This site on a bacterial polymerase nucleotidyl transferase domain-containing protein posed a problem of mixed chemistry. A binder had to cover exposed aliphatic and aromatic side chains while accommodating nearby acidic groups, which are costly to shield from water without a polar partner.

Target sequence: MAQIDPSVIKKASTALRVVSRLASVDGAYLFGSQVEGMSDPWSDIDLAVFVEDFEKWNLRDWVRASVEVQKEAGDDVEVHFFPATALRERDPAGFAAWILTHGVDMRVVANCALSS

Starting minibinder, 68 residues: NRKEKKKYLKELIKAAKRIMRRMDKIFKAIKKESDKEKKQYLIDFYAFESAINTKLLNSIKKLEKILQ

This is the structural model for those sequences.
Amino acid sequence: MAQIDPSVIKKASTALRVVSRLASVDGAYLFGSQVEGMSDPWSDIDLAVFVEDFEKWNLRDWVRASVEVQKEAGDDVEVHFFPATALRERDPAGFAAWILTHGVDMRVVANCALSS
Amino acid sequence: NRKEKKKYLKELIKAAKRIMRRMDKIFKAIKKESDKEKKQYLIDFYAFESAINTKLLNSIKKLEKILQ
Repeated sequence: MAQIDPSVIKKASTALRVVSRLASVDGAYLFGSQVEGMSDPWSDIDLAVFVEDFEKWNLRDWVRASVEVQKEAGDDVEVHFFPATALRERDPAGFAAWILTHGVDMRVVANCALSS
Repeated sequence: NRKEKKKYLKELIKAAKRIMRRMDKIFKAIKKESDKEKKQYLIDFYAFESAINTKLLNSIKKLEKILQ
């Protein structure tokens, strides 16, 4: 947590803000190389975003959200969408469960970075 | 509406290329990973990306037929 590059936090925050304009976001977590301490300047920024009513999205909704993130936050930010119910039920198996256990909560880091 | 379909097709292709690039990175990471729990996470990540890629590729095929 303490070793995440501030620029990564800033880009992830931008991506989160973009998604929040398009949908109701219940949680967001950084994961992957940026969290695992294996990052370099060229590493992707992996952001998991937990979206209310995500199961109602069609593929076009997914593409639109992804394109808008890339436009504003950059091509190095990869957003991964999950249903918000995964936050509450904590899917006992799979990808989301790992992220919730080992990822970095954006509310924690964004609050620390958002001093006005 | 043909312009909008061509634009959407470009967006689908770009998205598919990004996912395929990421799947390649994950696959290589799976082969290197010795920790069983982390390896399973990587396998699940790969499967997650693959499911989206399949939807993208299917939509690309359909849209290309429409635009012929």

The binder met the site with two helices. Its Y8, L12, A15, I19, I52 and L56 covered a hydrophobic patch around target L59, W62 and V63, while its Y41, F45 and F48 lay against an aromatic surface formed by target F31, H80, F82, F95 and W98. Between these regions, binder R18 and R22 paired with target E78.

All structures described here were modelled, and every effect on binding is a computed estimate that has not been tested by experiment. Each mutant was built from and compared with the current lead, the best design up to that point.

## Mutant 1: L12I/A15I/E37Q/F48L

With L12I/A15I/E37Q/F48L, computed binding went down sharply. In the starting design, the replaced residues had touched target L59, W62, W98 and, through binder F48, the target rings of H80, F82 and F95. The mutant could not be placed reliably, so its contacts were unknown. Losing a ring or introducing isoleucines, which branch close to the helical backbone, may have spoiled the fit.

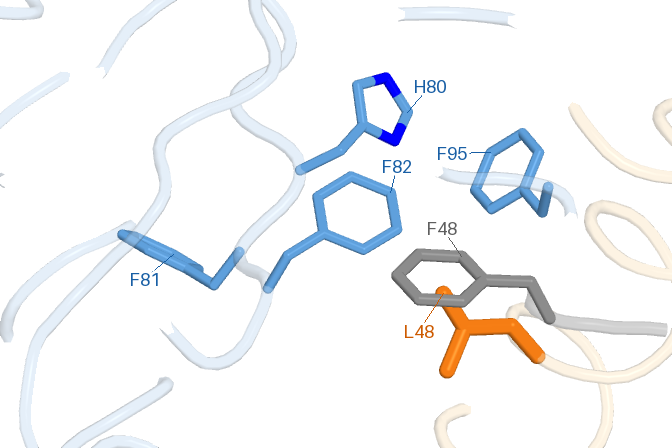
Binder F48L beside target H80, F82 and F95, with the old side chain gray, the new one orange and target residues blue. These views use one predicted model apiece and draw its polar contacts as dashes; some don't hold up in repeat predictions, and the text doesn't count them.

## Mutant 2: Y41W/I52L/L56V

Y41W/I52L/L56V was predicted to impair binding severely. Binder W41 kept the tyrosine's partners, reached target F31 and hydrogen-bonded to the backbone of target F95, while binder L52 still met target W62. However, the shorter V56 no longer reached that tryptophan, and binder F48 and K55 lost target H80 and L59, respectively. These losses may have outweighed the new contacts.

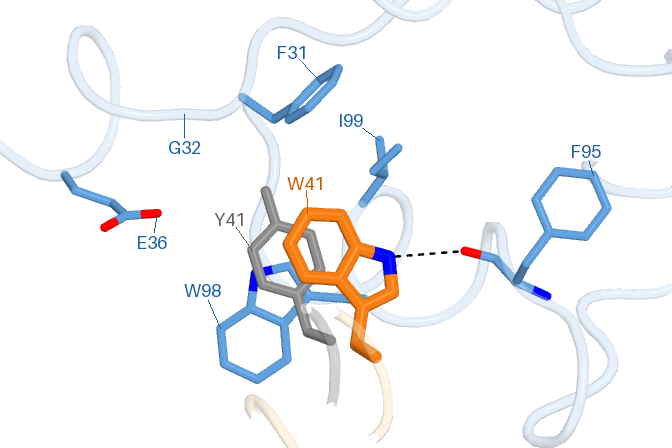
Binder Y41W among target F31, F95 and W98.

## Mutant 3: E4D/A15L/K38H

Predicted affinity rose with E4D/A15L/K38H, which became the current lead. Where binder A15 had touched only target W62, leucine also reached target V63 and S66, plausibly filling spare room. Binder H38 stayed against target W98 and exchanged the lysine's salt bridge to target E36 for a hydrogen bond. Position 4 had no stable partner before or after. Elsewhere, binder Y41 gained target F31, and binder K25 lost its salt bridge to target D44. Better packing was a reasonable explanation, although no replacement was tested alone.

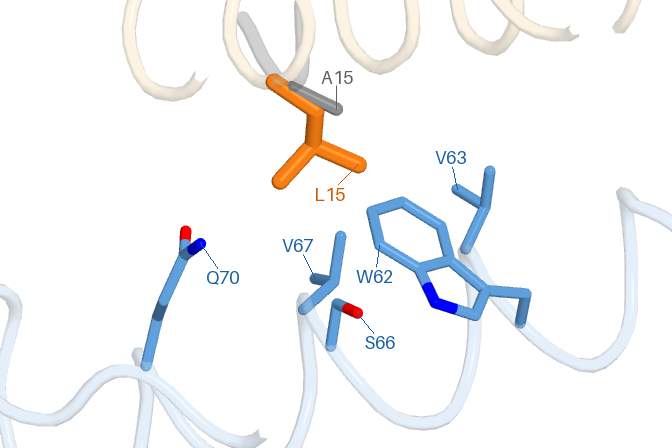
Binder A15L beside target W62, V63 and S66.

## Mutant 4: Y8W/I19W/K25R/D44F

The combination Y8W/I19W/K25R/D44F was predicted to be highly damaging. In the lead, binder Y8 rested on target R60 and V63, binder I19 on target W62, and binder D44 on target F95. No dependable complex emerged for the mutant. Adding so much aromatic bulk at positions already in contact may have crowded the interface.

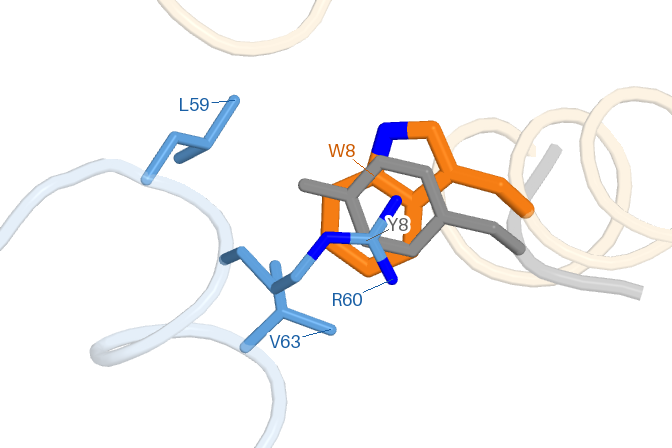
Binder Y8W near target L59, R60 and V63.

## Mutant 5: L15Y/F45N/E49V/I52R

Predicted affinity fell steeply for L15Y/F45N/E49V/I52R. Its binding geometry was uncertain, but the old contacts suggested reasons. Asparagine removed the ring that lay against target F31, H80 and F95, and valine could not reproduce the glutamate's hydrogen bond to target H80. Tyrosine and arginine also brought large, polar groups to positions facing target W62.

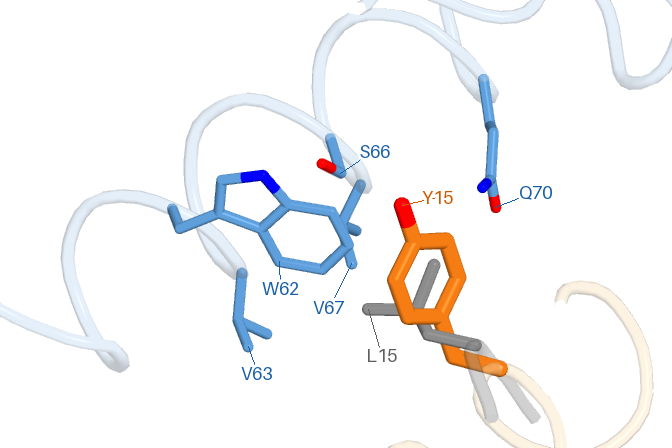
Binder L15Y, overlaid on the lead's pose, with target W62, V63 and S66.

## Mutant 6: E11L/R18E/F48L/L56Y

E11L/R18E/F48L/L56Y sent computed binding far down. Binder R18 had formed a salt bridge with target E78 and a hydrogen bond to the backbone of target D75. Glutamate there would be expected to repel these acids. With no trustworthy model of the complex, and packing positions altered too, charge reversal remained only one possible cause.

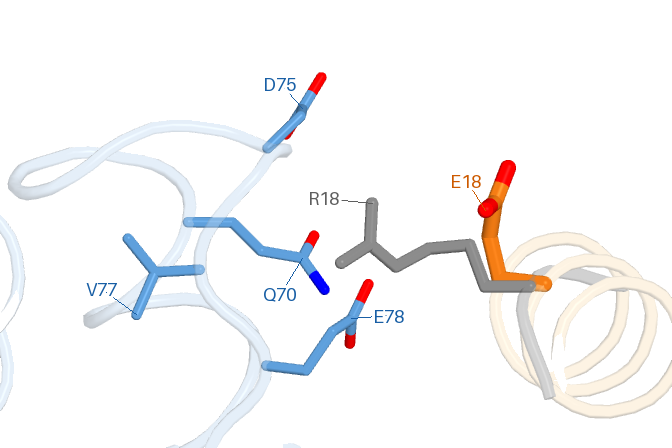
Binder R18E, superimposed on the lead's pose, near target Q70, D75 and E78.

## Mutant 7: D44E/F48M/K55Y

For D44E/F48M/K55Y, the prediction was a major impairment of binding. Binder D44 and F48 had both leaned on target F95, whereas binder K55 only grazed target L59. The new contacts could not be established. Methionine is hydrophobic but flexible, and may have been a poor substitute for a flat ring among the target's aromatics.

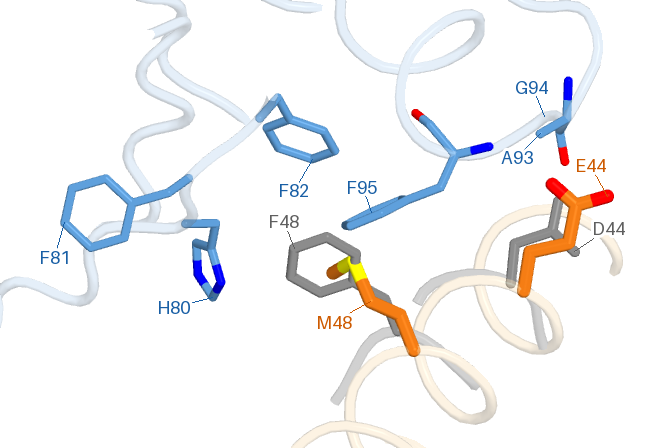
Binder F48M and D44E, laid onto the lead's pose, with target H80, F82 and F95.

## Mutant 8: R22Q/E37D/D44F/F48V

Computed binding dropped heavily with R22Q/E37D/D44F/F48V. Glutamine removed the charge that binder R22 had offered to target E78, and valine was probably too short to span target H80, F82 and F95 as phenylalanine had. Either loss could have mattered, but modelling gave no clear arrangement in which to check.

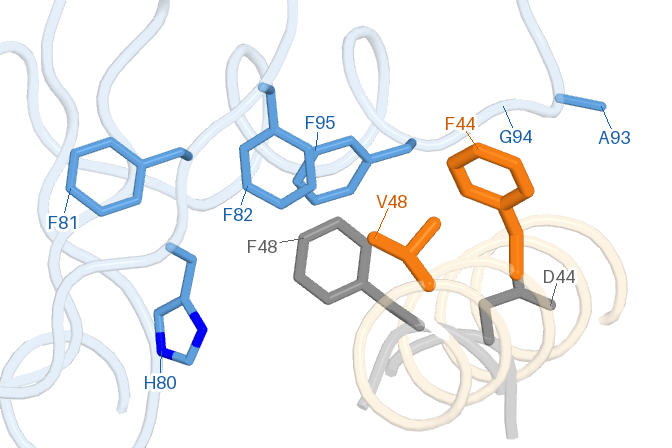
Binder D44F and F48V near target H80, F82, G94 and F95.

## Mutant 9: K14Y/R18K/K25L/F45Y

K14Y/R18K/K25L/F45Y was predicted to improve binding and was carried forward as the current lead. Binder Y45 preserved the phenylalanine's packing against target F31, H80 and F95 and added a hydrogen bond to target D46. Binder Y14 hydrogen-bonded to target Q70, which the former lysine had hardly reached.

Binder K18 also bonded to target Q70 while retaining the arginine's links to target E78 and the D75 backbone. Binder L25 had no lasting contact, and binder Y41 lost target F31. The gain may have come from adding polar partners while keeping most of the packing, though it belonged to the replacements as a group.

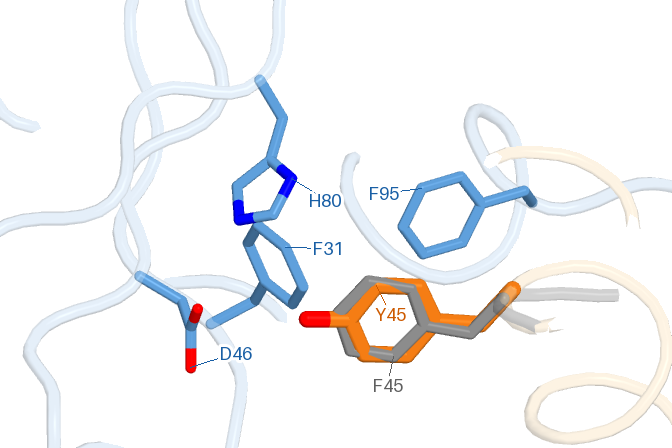
Binder F45Y among target F31, D46, H80 and F95.

## Mutant 10: K18Y/R22H/H38Y/F48V

After K18Y/R22H/H38Y/F48V, predicted affinity fell far below that of the new lead. Binder K18 and R22 had each formed a salt bridge with target E78, a role unsuited to neutral tyrosine or mostly uncharged histidine. The mutant found no convincing placement, perhaps because it gave up this charge pairing together with the ring at binder position 48.

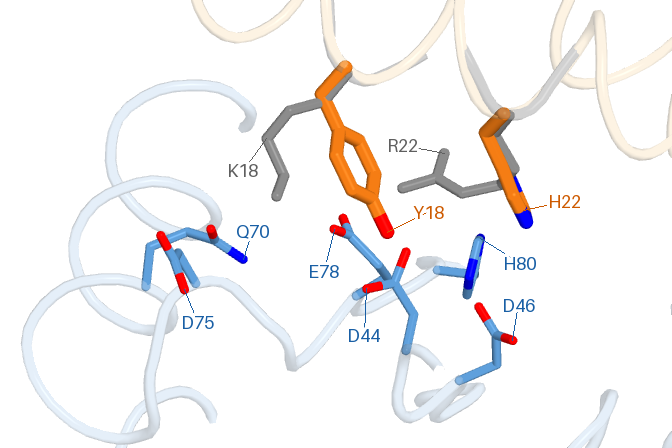
Binder R22H and K18Y, overlaid on the lead's pose, near target Q70, D75, E78 and H80.

## Mutant 11: L15V/K18S/F48D

L15V/K18S/F48D was predicted to be very damaging. Its orientation on the target was unresolved, but every replacement shortened a contacting side chain. Valine offered less surface to target W62, V63 and S66, serine could not form a salt bridge with target E78, and aspartate put a charge where a ring had met target F82 and F95.

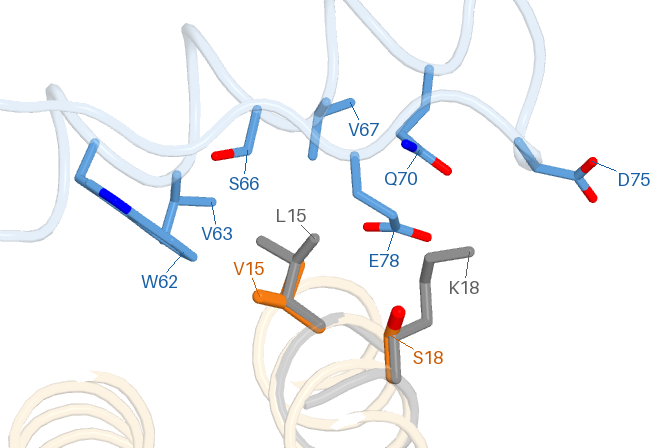
Binder L15V and K18S, superimposed on the lead's pose, with target W62, V63, Q70 and E78.

## Mutant 12: H38N/F48V/K55M

A large fall in computed binding followed H38N/F48V/K55M. Binder H38 had combined a hydrogen bond to target E36 with packing against target W98. Asparagine might preserve the former but offers less surface, and valine again removed the ring facing target F82 and F95. Without a credible complex, these effects could not be separated.

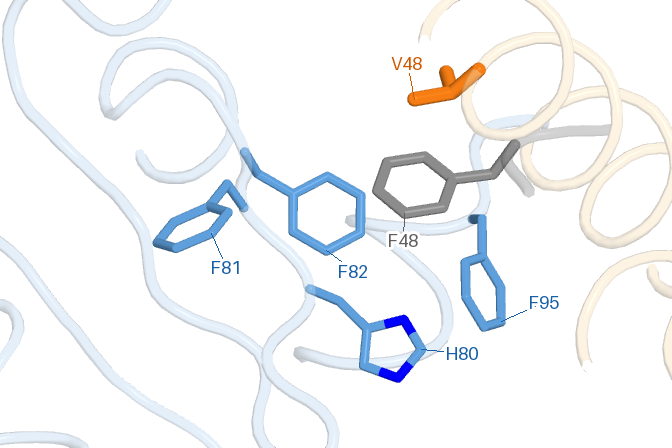
Binder F48V beside target H80, F82 and F95.

## Mutant 13: Y14S/L15F/F48H/S59V

Y14S/L15F/F48H/S59V was predicted to weaken binding greatly. Serine was probably too short to keep the tyrosine's hydrogen bond to target Q70, and phenylalanine may have overfilled the leucine's space beside target W62. Histidine retained a ring at binder position 48, but the model was too uncertain to show what it touched.

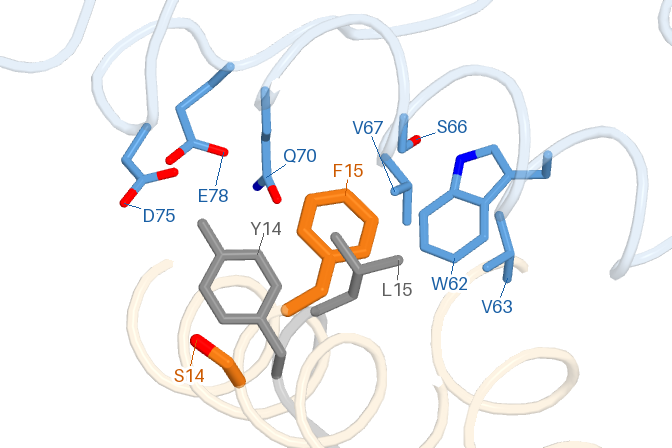
Binder L15F and Y14S near target W62, V63, S66 and Q70.

## Mutant 14: L15P/L56M/S59R

Predicted affinity plunged with L15P/L56M/S59R. Binder L15 and L56 had both covered target W62, while binder S59 only brushed target L59. No reliable binding mode was found. Proline was a natural suspect, because it lacks the backbone hydrogen needed for helical hydrogen bonding and could have distorted the binder's first helix.

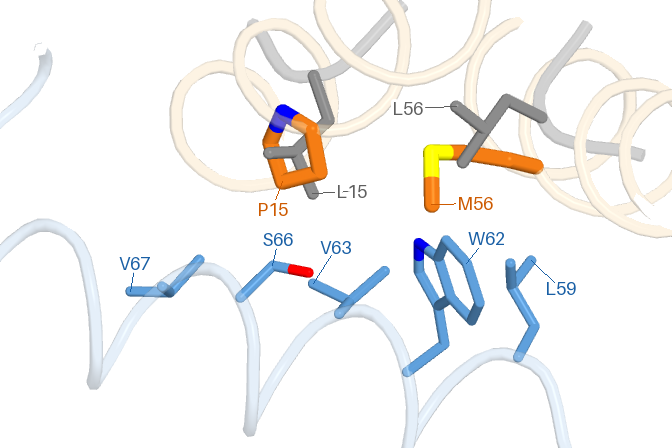
Binder L15P and L56M with target L59, W62 and V63.

## Mutant 15: Y8N/R21L/Y41L/Y45W

Computed binding went down markedly for Y8N/R21L/Y41L/Y45W. The replacements removed rings that had rested on target R60 and V63 and on target F95 and W98. They also exchanged the tyrosine bonded to target D46 for a bulkier tryptophan. Lost packing and crowding were both plausible, although the mutant's position remained in doubt.

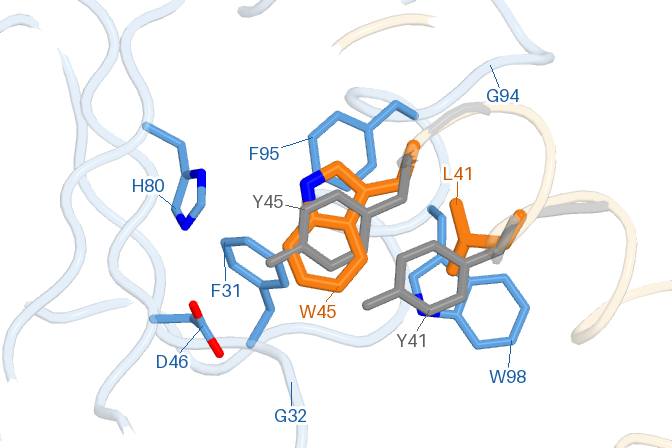
Binder Y45W and Y41L, laid onto the lead's pose, among target F31, D46, F95 and W98.

## Mutant 16: E37D/Y45F/F48H/S59A

E37D/Y45F/F48H/S59A was predicted to be tolerated, with too little change to displace the lead. Binder H48 kept target F82 and F95 but lost H80, suggesting that a smaller ring could serve. Binder F45 gave up the hydrogen bond to target D46, and binder D37 scarcely reached target W98, while binder Y41 regained target F31. The bond to target D46 therefore appeared dispensable in this combination.

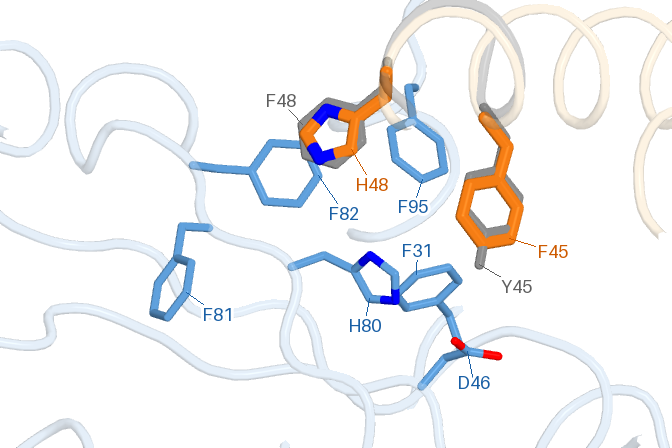
Binder Y45F and F48H with target F31, D46, H80, F82 and F95.

## Mutant 17: N1S/Y46A/S59A/K62E

Predicted affinity held about level with N1S/Y46A/S59A/K62E, and the lead was retained. Binder positions 1, 46 and 62 had no persistent target contact in either design, and position 59 stayed at the fringe, which probably explained the tolerance. Elsewhere, binder Y41 picked up target F31, while binder I19 and E37 lost target W62 and W98, respectively.

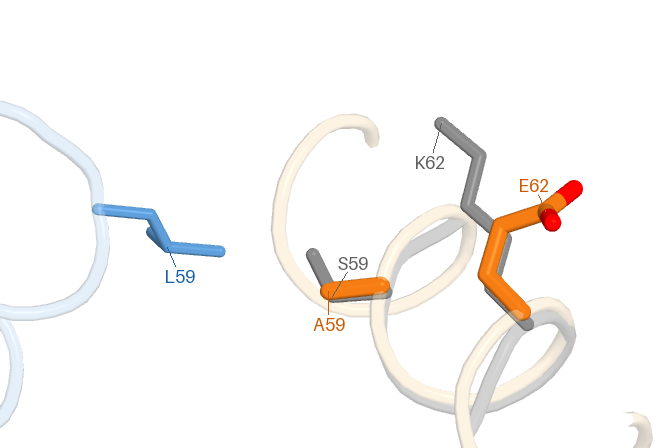
Binder S59A and K62E shown with target L59.

## Mutant 18: K5L/E11D/R21K/Y45R

K5L/E11D/R21K/Y45R left computed binding essentially unchanged and was not carried forward. Binder R45 lost the tyrosine's packing against target F31 and H80, but kept F95, reached target W42 and formed a salt bridge with target D46. Binder D11 still touched target V67, and positions 5 and 21 were marginal. Binder Y8 and K55 gained contacts as binder I19, F48 and E49 lost some, so the changes may have offset each other.

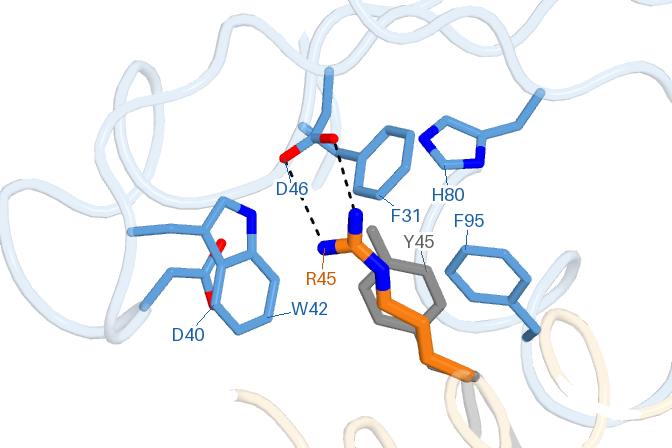
Binder Y45R among target F31, W42, D46, H80 and F95.

## What the predictions favored

The best design overall was mutant 9, which carried E4D/K14Y/A15L/R18K/K25L/K38H/F45Y relative to the start. It had higher predicted affinity than the starting binder and a confidently modelled interface.

Final sequence: NRKDKKKYLKELIYLAKKIMRRMDLIFKAIKKESDKEHKQYLIDYYAFESAINTKLLNSIKKLEKILQ

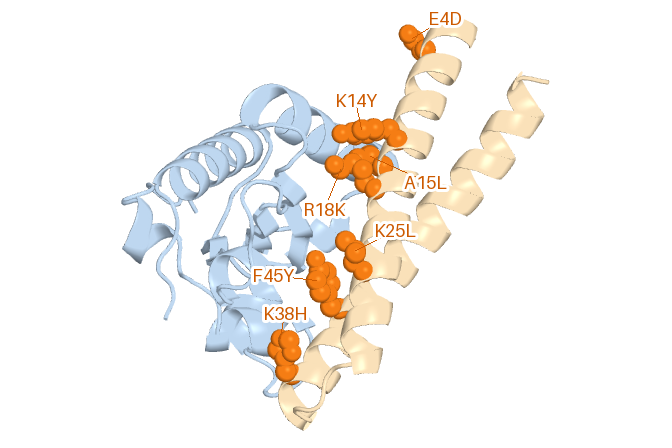
The final complex, with the target pale blue, the binder pale orange and side chains that differ from the start as orange spheres.

Over target L59, W62 and V63, the predictions favored fitted hydrophobic packing from binder Y8, L15, I19, I52 and L56. Near target E78 and Q70, they favored positive charges at binder positions 18 and 22 and a hydrogen-bonding tyrosine at 14. Against the target's aromatic surface, they favored binder H38, Y41, Y45 and F48, with binder E49 bonding to target H80. Phenylalanine or arginine at 45 and histidine at 48 were tolerated in particular combinations, as were changes away from the interface.

The predictions disfavored combinations that removed the ring at binder position 48, removed the positive charge at 18 or 22, replaced leucine at 15 or 56, or added several bulky rings at once. Because replacements always came in groups, these are inferred patterns. The modelled target preferred a binder that covered both its hydrophobic and aromatic patches without crowding them and supplied positive partners for the acidic region between.